Exploring a minibinder against an Oleiphilus histidine phosphatase

The target, a histidine phosphatase family protein from an unclassified Oleiphilus: MKASTFDLIRHGEPVGGQLLRGSQDDPLSDLGWQQMHDSVGGHKPWTRIVTSPLSRCQAFANKLGEDLSLCVDINPMFREISFGEWEGKSVKELMKHDPKALRNYWEDPDNHAPQGSERMSDFIQRIHTAWEALVLEYQTEHTLLVCHGGVIRAILTHVLGMPSDRLWNIDVPYANVSRLAYHHFPDGGHTAQLKFHQARFSQD

The starting binder, 82 residues long: GDDEKIAALNRLFAELVALLRRKGIARRYSIMVREYLRPDYDADDRIEALAIIIDVAADDLADDPEAMRVLRSLADRLDRLR

A model of the two together, with the target as the first chain:
Amino acid sequence: MKASTFDLIRHGEPVGGQLLRGSQDDPLSDLGWQQMHDSVGGHKPWTRIVTSPLSRCQAFANKLGEDLSLCVDINPMFREISFGEWEGKSVKELMKHDPKALRNYWEDPDNHAPQGSERMSDFIQRIHTAWEALVLEYQTEHTLLVCHGGVIRAILTHVLGMPSDRLWNIDVPYANVSRLAYHHFPDGGHTAQLKFHQARFSQD
Amino acid sequence: GDDEKIAALNRLFAELVALLRRKGIARRYSIMVREYLRPDYDADDRIEALAIIIDVAADDLADDPEAMRVLRSLADRLDRLR
């Protein structure tokens, strides 16, 4: 029986604030860097770092890997859902301009997604496949995945057996940290536990 | 003050959400509902968001006379809070 641990961190706030970014590749802001450094703190348990290719994730992952003398694996499968023509817009802006498009998208995101966007079902399947491959590859490691809010929601709903249309019930703020513990059995099966989500308790 | 206005807006909002739930269409409004509830929204932001949600709901429920009476009442009460 083998055991592994996976920590998930969402990137900090990018330049430009809260937008539907998807594949739009804005870098971390100074605040975003600070948020991620604060979440990591002095914690250094990782033996592997895996990152989304997008700059807001990769920049932090590369700096952390350098500081810890760890290789960083860039995995394109963990990139955020693409929002197509909505990229770079805020929800407030879309609500003013075309609120029925927002209503329709939330009702049926596969059939009402903006031009050039990734279908929600394709995104969810991509993340599930990438996640299970990562879990199989690193069965004895403590892995940090540096990624996105949509990705973390998709992973957690998958691991916890939640319906995929409930992923928005999970709040994932900037620089959020989560931990999953895995046990791998000789028959090829595994179990997982969410150990924590949003690990910072006492803010008084 | 703004606190009293926000409290009045939140009461209208709760009535609107209750209507959407009774009519079985609340889920399609989830993102707009979340936008109204943002902690950094002031009274003017909430008025604008609520007006938009009422307008979309009126389109969705145009053939439901009971729903339209409720939505018209909400719209009138919202206008008095401006």

The site is mostly helical. The target presents hydrophobic V91, M95, P99, L102, W106 and W168 among charged K92, K96, K100, R103 and E107, with Q18 and D165 on loops. The binder faces it with helices 2 and 3 and the loop between them.

All structures and effects here come from computer prediction, and real binding may differ. Each mutant is built on the baseline, the best design so far, and compared with it.

If R28H and I31Q were the only differences from the baseline, would binding remain the same? Prediction: no, it would decrease. Both sit in helix 2. Histidine still lies against the target's R103 and E107 but gives up arginine's salt bridge to E107. Isoleucine touches the target's V91, L102 and W106, while glutamine loses L102 and adds a hydrogen bond to W106. A polar group may suit this greasy patch poorly, though either mutation could be responsible.

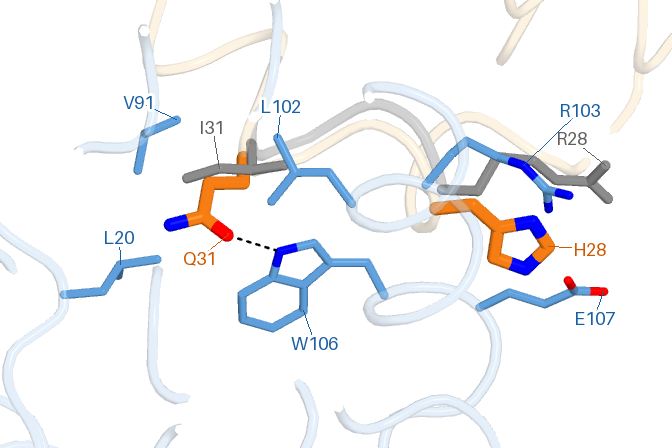
R28H and I31Q near target V91, L102, R103, W106 and E107, with old side chains gray, new ones orange and target residues blue. In every panel, a dashed line is a polar contact in that particular model; the text goes by what most predictions agree on, which may be fewer bonds.

Do I31F and Y41N together improve binding, or are they a liability? Prediction: they are a liability. Phenylalanine keeps the target's W106 but trades V91 and L102 for W168. In the binder's loop, asparagine loses tyrosine's contact with target K92, and the binder's E35 loses its hydrogen bond to that lysine's backbone. The two effects cannot be separated here.

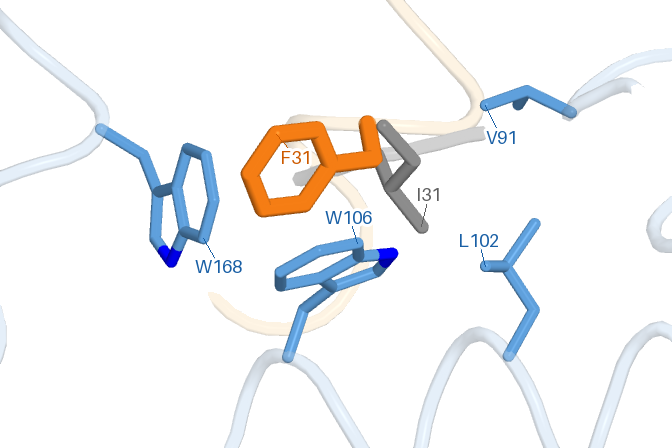
I31F with target V91, L102, W106 and W168.

E35R with I53M: keep or toss, binding-wise? Prediction: toss; binding worsens. Arginine in helix 2 still touches the target's V91, K92 and M95, but loses the backbone hydrogen bond and brings positive charge to a lysine-rich surface, a plausible cost. Methionine in helix 3 loses isoleucine's faint contact with target M95. The binder's R38 gains a hydrogen bond to target Q18, while its I31, Y41 and V56 all lose some packing.

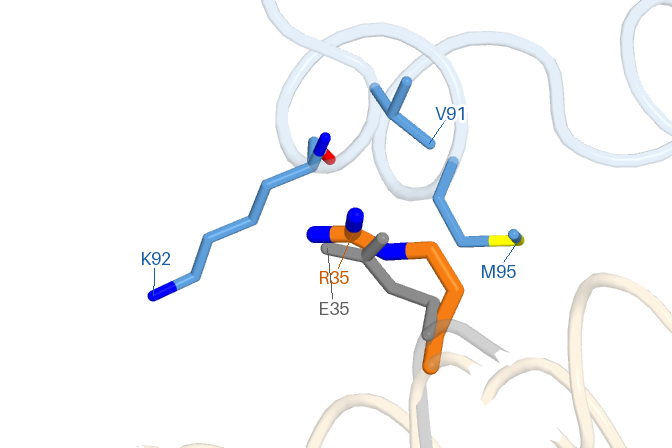
E35R with target V91, K92 and M95.

Is the I31L mutant expected to keep, gain or lose binding? Prediction: it is likely to lose binding. Leucine holds the target's V91 and W106 but misses L102. The binder's R27 and S30 pick up contacts with target D165 and W106, respectively, without making up the difference. Since leucine matches isoleucine in size and greasiness, the position of the branch probably matters.

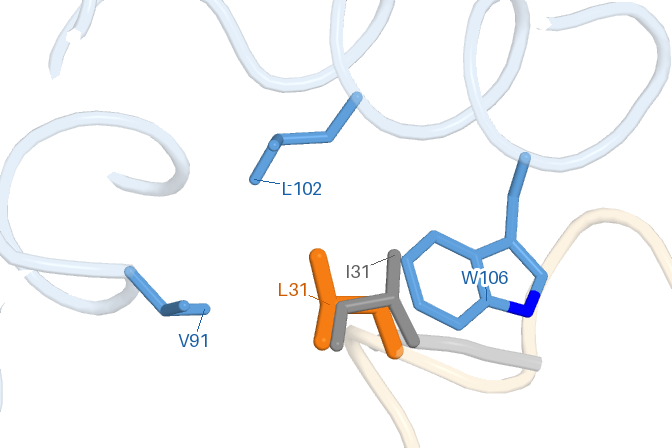
I31L with target V91, L102 and W106.

Should I prioritize R28D with I31L when choosing which binders to make? Prediction: no, binding falls. Aspartate reverses the charge pairing, forming a salt bridge with the target's R103 but sitting near the like-charged E107. Leucine now touches target W106 and W168, leaving V91 and L102. I31L is already unfavourable alone, so all we learn about aspartate is that it offers no rescue.

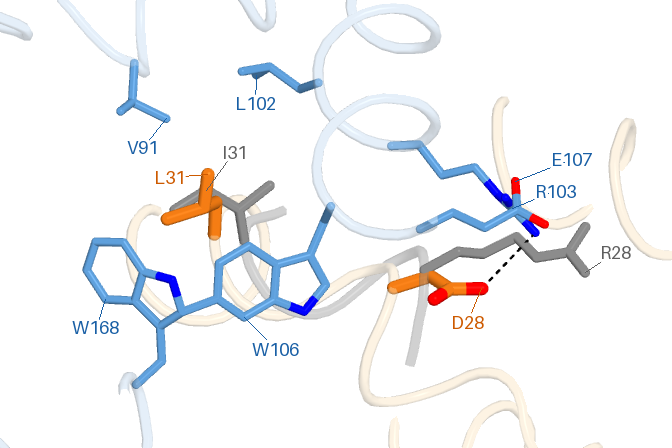
R28D and I31L with target V91, L102, R103, W106, E107 and W168.

How do R28K and Y41H affect binding? Prediction: unfavourably; binding suffers. Lysine preserves arginine's packing and its salt bridge to target E107, and avoids the close approach to R103's positive charge. Histidine has no stable contact where tyrosine rested on target K92. That is the more visible loss, but neither mutation is tested alone.

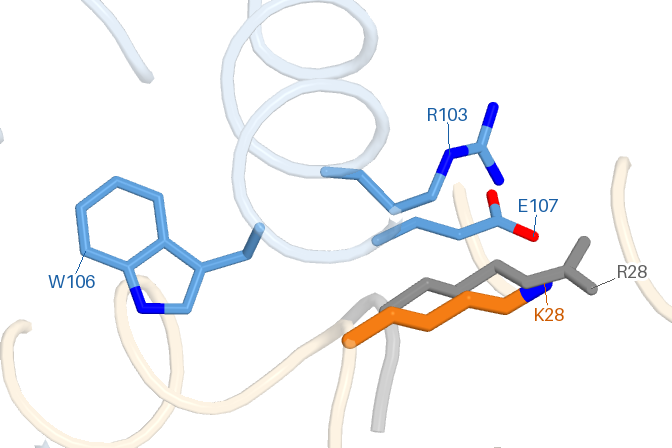
R28K with target R103, W106 and E107.

With I52L and D59N as the only changes, would binding stay the same? Prediction: no, it would decrease sharply. In the baseline's helix 3, I52 rests on the target's M95 and P99, and D59 forms a salt bridge with K100. The mutant cannot be placed reliably on the target, so its contacts are unknown. Reshaping a hydrophobic contact while removing a charge may be too much for this helix.

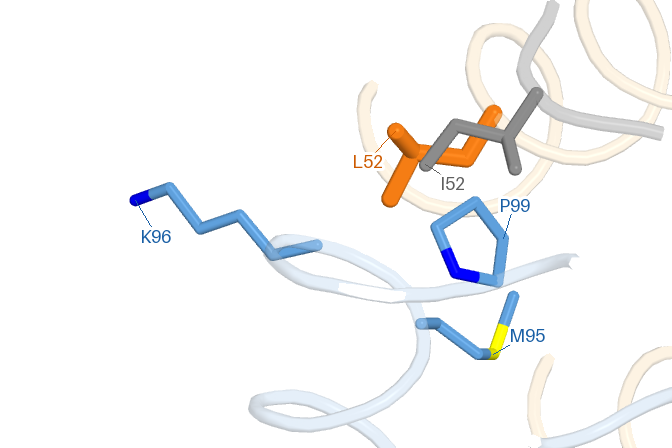
I52L with target M95, K96 and P99.

Is R27E a help or a liability? Prediction: neither; it is about neutral. Arginine in helix 2 touches the target's loop residue D165, whereas glutamate finds no lasting partner. That a charge reversal passes so quietly suggests this contact contributes little. The baseline keeps R27.

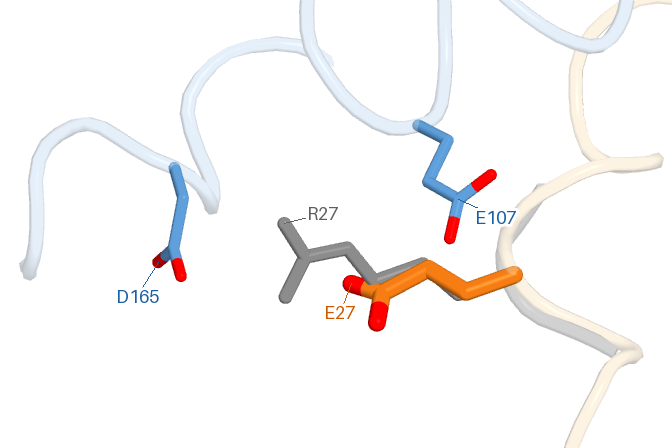
R27E with target E107 and D165.

Keep or toss I31Y? Prediction: toss; binding weakens. Tyrosine retains the target's L102 and W106 and reaches Y105 and W168, but leaves V91. The binder's R27 and S30 also gain hydrogen bonds to target W106. A broader set of contacts does not explain a worse result, though the ring may simply fit less comfortably than compact isoleucine.

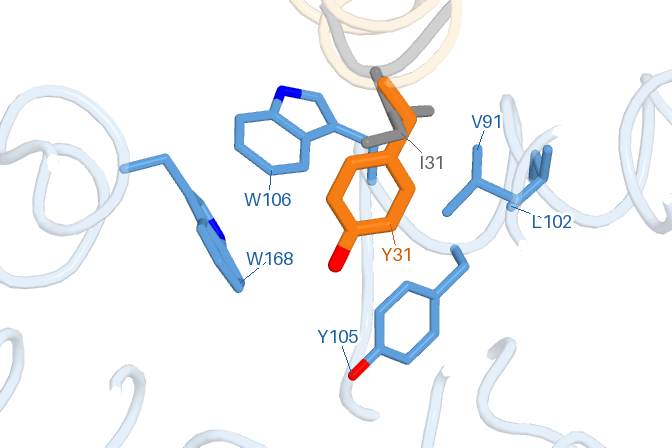
I31Y with target V91, L102, Y105, W106 and W168.

Would the M32V mutant keep, gain or lose binding? Prediction: it would probably lose binding. Methionine extends from helix 2 to both M95 and R103 on the target, while the shorter valine reaches only M95. Spanning the two seems to call for a long, flexible side chain.

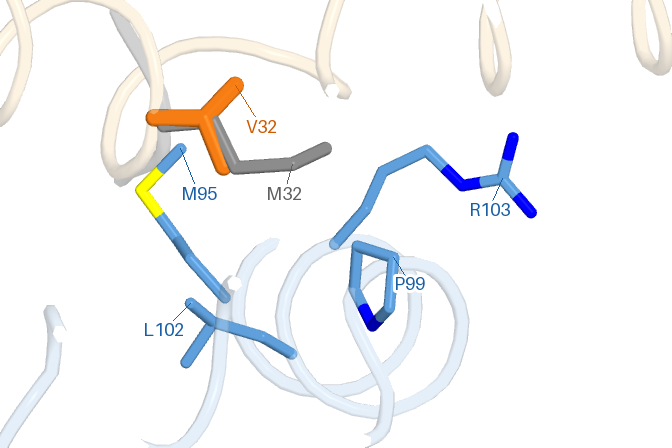
M32V with target M95, P99, L102 and R103.

Does E35L deserve priority? Prediction: not particularly; binding is about unchanged. Leucine keeps the target's V91 and M95 but gives up both packing and hydrogen bonding with K92. Better hydrophobic contact may offset that loss. As in the E35R mutant, the binder's R38 reaches target Q18 while I31 and V56 lose some packing, so those shifts need not be harmful. The baseline keeps E35.

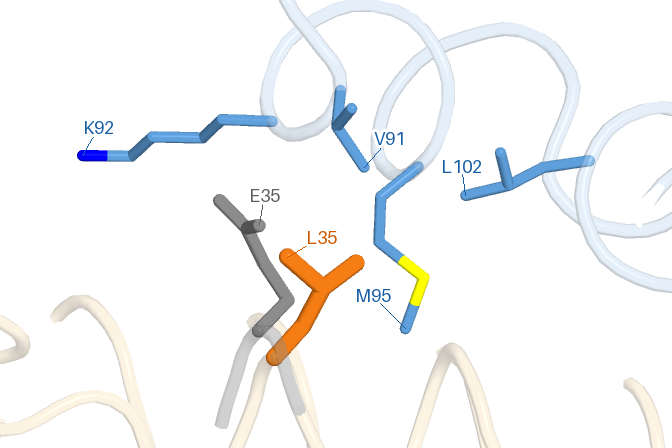
E35L with target V91, K92, M95 and L102.

What is the effect of Y41D on binding? Prediction: roughly neutral. Aspartate replaces tyrosine's packing on target K92 with a salt bridge, although the binder's E35 loses its hydrogen bond and E48 its packing on target K96. Asparagine and histidine, both tried in weaker double mutants, engage nothing, so this position may need some hold on K92, by either packing or charge. Y41 stays.

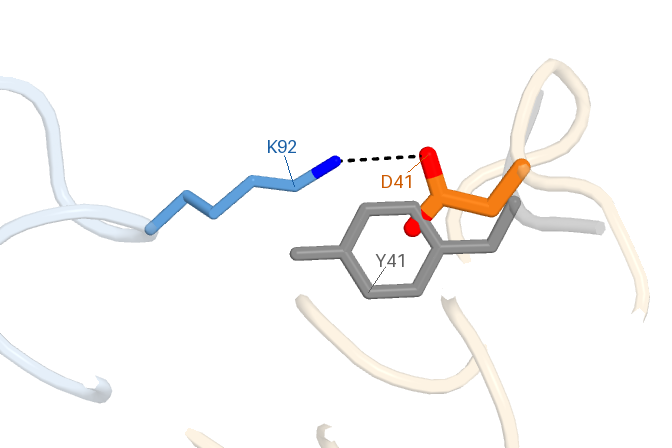
Y41D with target K92.

If I31Q were the only difference, would binding remain the same? Prediction: no, it would drop. Glutamine touches the target's V91 and W106, again missing L102, and this time makes no hydrogen bond. The binder's E35 also lets go of target K92, while M32 picks up P99. Glutamine is thus costly without R28H, consistent with a patch that prefers isoleucine's shape and nonpolar surface.

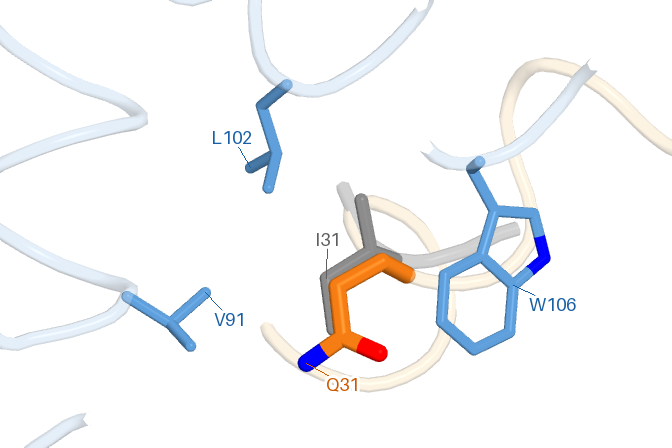
I31Q with target V91, L102 and W106.

Does M32W improve binding, or is it a liability? Prediction: it is a liability. Tryptophan keeps the target's M95 and R103 and adds P99, and the binder's S30 gains a hydrogen bond to target W106. However, binder E35 comes away from target K92, and binder V56 from target R103. The rigid ring may crowd its neighbours, making methionine a good compromise between reach and bulk.

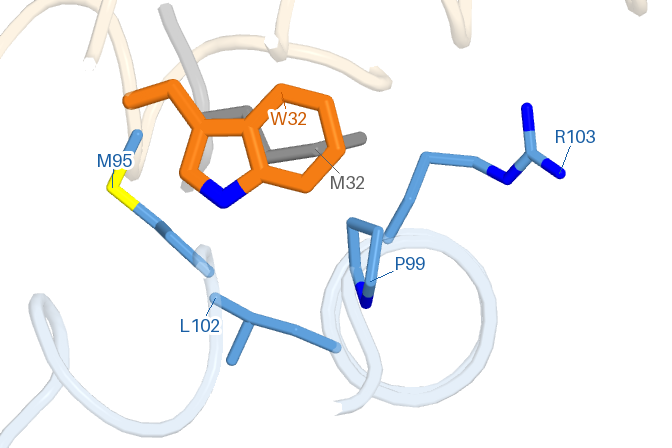
M32W with target M95, P99, L102 and R103.

V56F with D60S: keep or toss? Prediction: toss; binding worsens greatly. In the baseline's helix 3, V56 nestles against the target's P99, K100 and R103, and D60 pairs with R103's charge. No dependable binding arrangement emerges for the mutant. Phenylalanine could be too large for the space, and serine cannot form the salt bridge, but their separate costs are unknown.

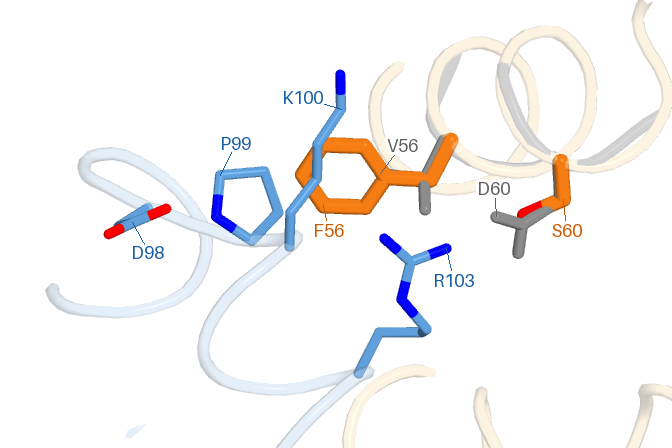
V56F and D60S laid onto the baseline's pose, with target D98, P99, K100 and R103.

Is R28P expected to keep, gain or lose binding? Prediction: it is likely to gain binding. Proline still touches the target's R103 and E107, shedding both the salt bridge to E107 and the repulsion from R103. The binder's D60 gains a salt bridge to target K100, while D59 loses its packing there.

Histidine, aspartate and lysine also relieve that repulsion, but their double mutants do not improve. Proline may offer something extra by stiffening the early part of helix 2, where a helix tolerates it best. R28P joins the baseline.

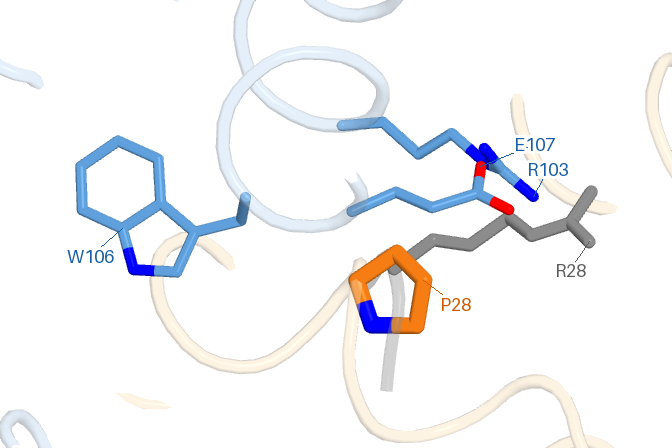
R28P with target R103, W106 and E107.

Should I prioritize R22E with A49L? Prediction: yes; binding rises. In helix 3, alanine only grazes the target's M95, while leucine settles against it. The binder's I52 also gains target K96, though D60 loses its new bridge to K100. Position 22, in helix 1, has no consistent target contact before or after. Filling the space beside M95 is the likelier explanation, but an indirect effect of R22E remains possible. Both mutations join the baseline.

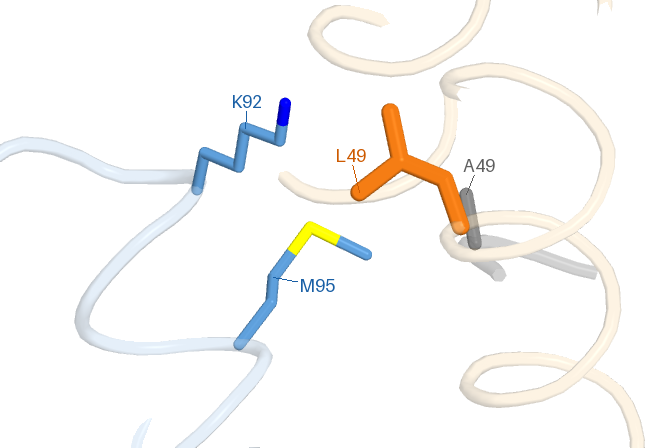
A49L with target K92 and M95.

How would you characterise the effect of E35Q? Prediction: unfavourable; binding suffers. In this baseline, glutamate touches the target's V91 and M95. Glutamine keeps both and adds K92, and the binder's I31 regains target L102, so the contacts do not explain the decline. Perhaps glutamine gives up attraction to the nearby lysines without supplying the hydrophobic surface that leucine offered earlier. E35 stays.

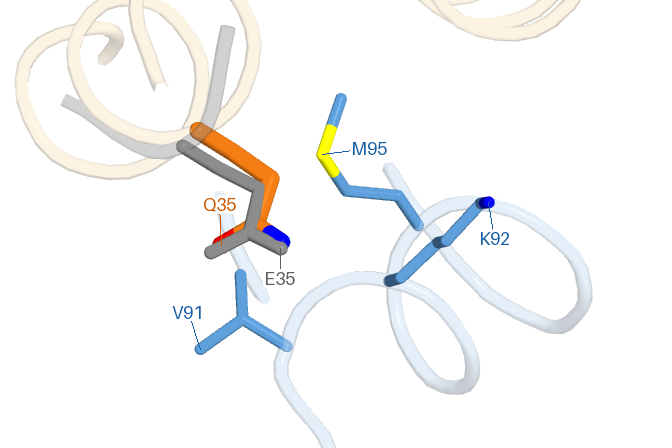
E35Q with target V91, K92 and M95.

The best design overall carries R22E, R28P and A49L, and is predicted to bind far better than the start, with a confidently modelled interface.

Its sequence: GDDEKIAALNRLFAELVALLREKGIARPYSIMVREYLRPDYDADDRIELLAIIIDVAADDLADDPEAMRVLRSLADRLDRLR

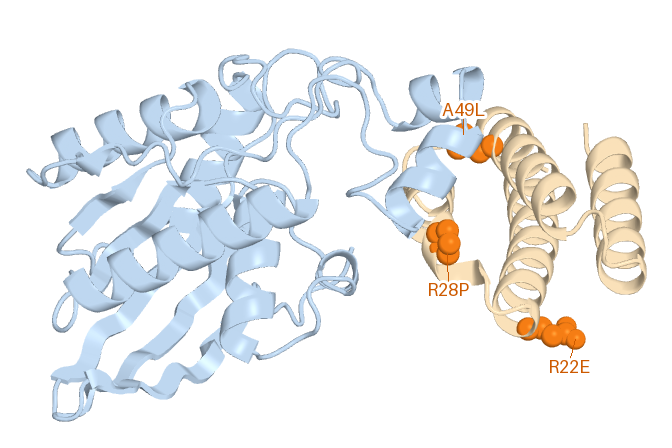
The whole final complex, with the target pale blue, the binder pale orange and side chains that differ from the start as orange spheres.

For this target, the predictions favor a closely fitted hydrophobic centre. The binder's I31 sits on target V91 and W106, and its M32 spans target M95 and R103. From helix 3, L49, I52 and I53 gather around the target's M95, while compact V56 meets P99 and R103. At binder position 28, proline is preferred to the original arginine.

Around that centre, the predictions favor acidic side chains facing the target's positive charges: binder D45 with K92, E48 with K96, D59 with K100 and D60 with R103. Binder position 41 accepts tyrosine or aspartate against target K92, and position 35 accepts glutamate or leucine, judging from the starting design. Position 27 looks permissive there too, although R27 hydrogen bonds to the backbone of target W106 and E107 in the final model.

The predictions argue against replacing I31, even with leucine, against valine or tryptophan at 32, and against glutamine and possibly arginine at 35. Above all, they discourage changing helix 3's hydrophobic contacts and acidic residues together, since I52L with D59N and V56F with D60S bring the largest predicted losses.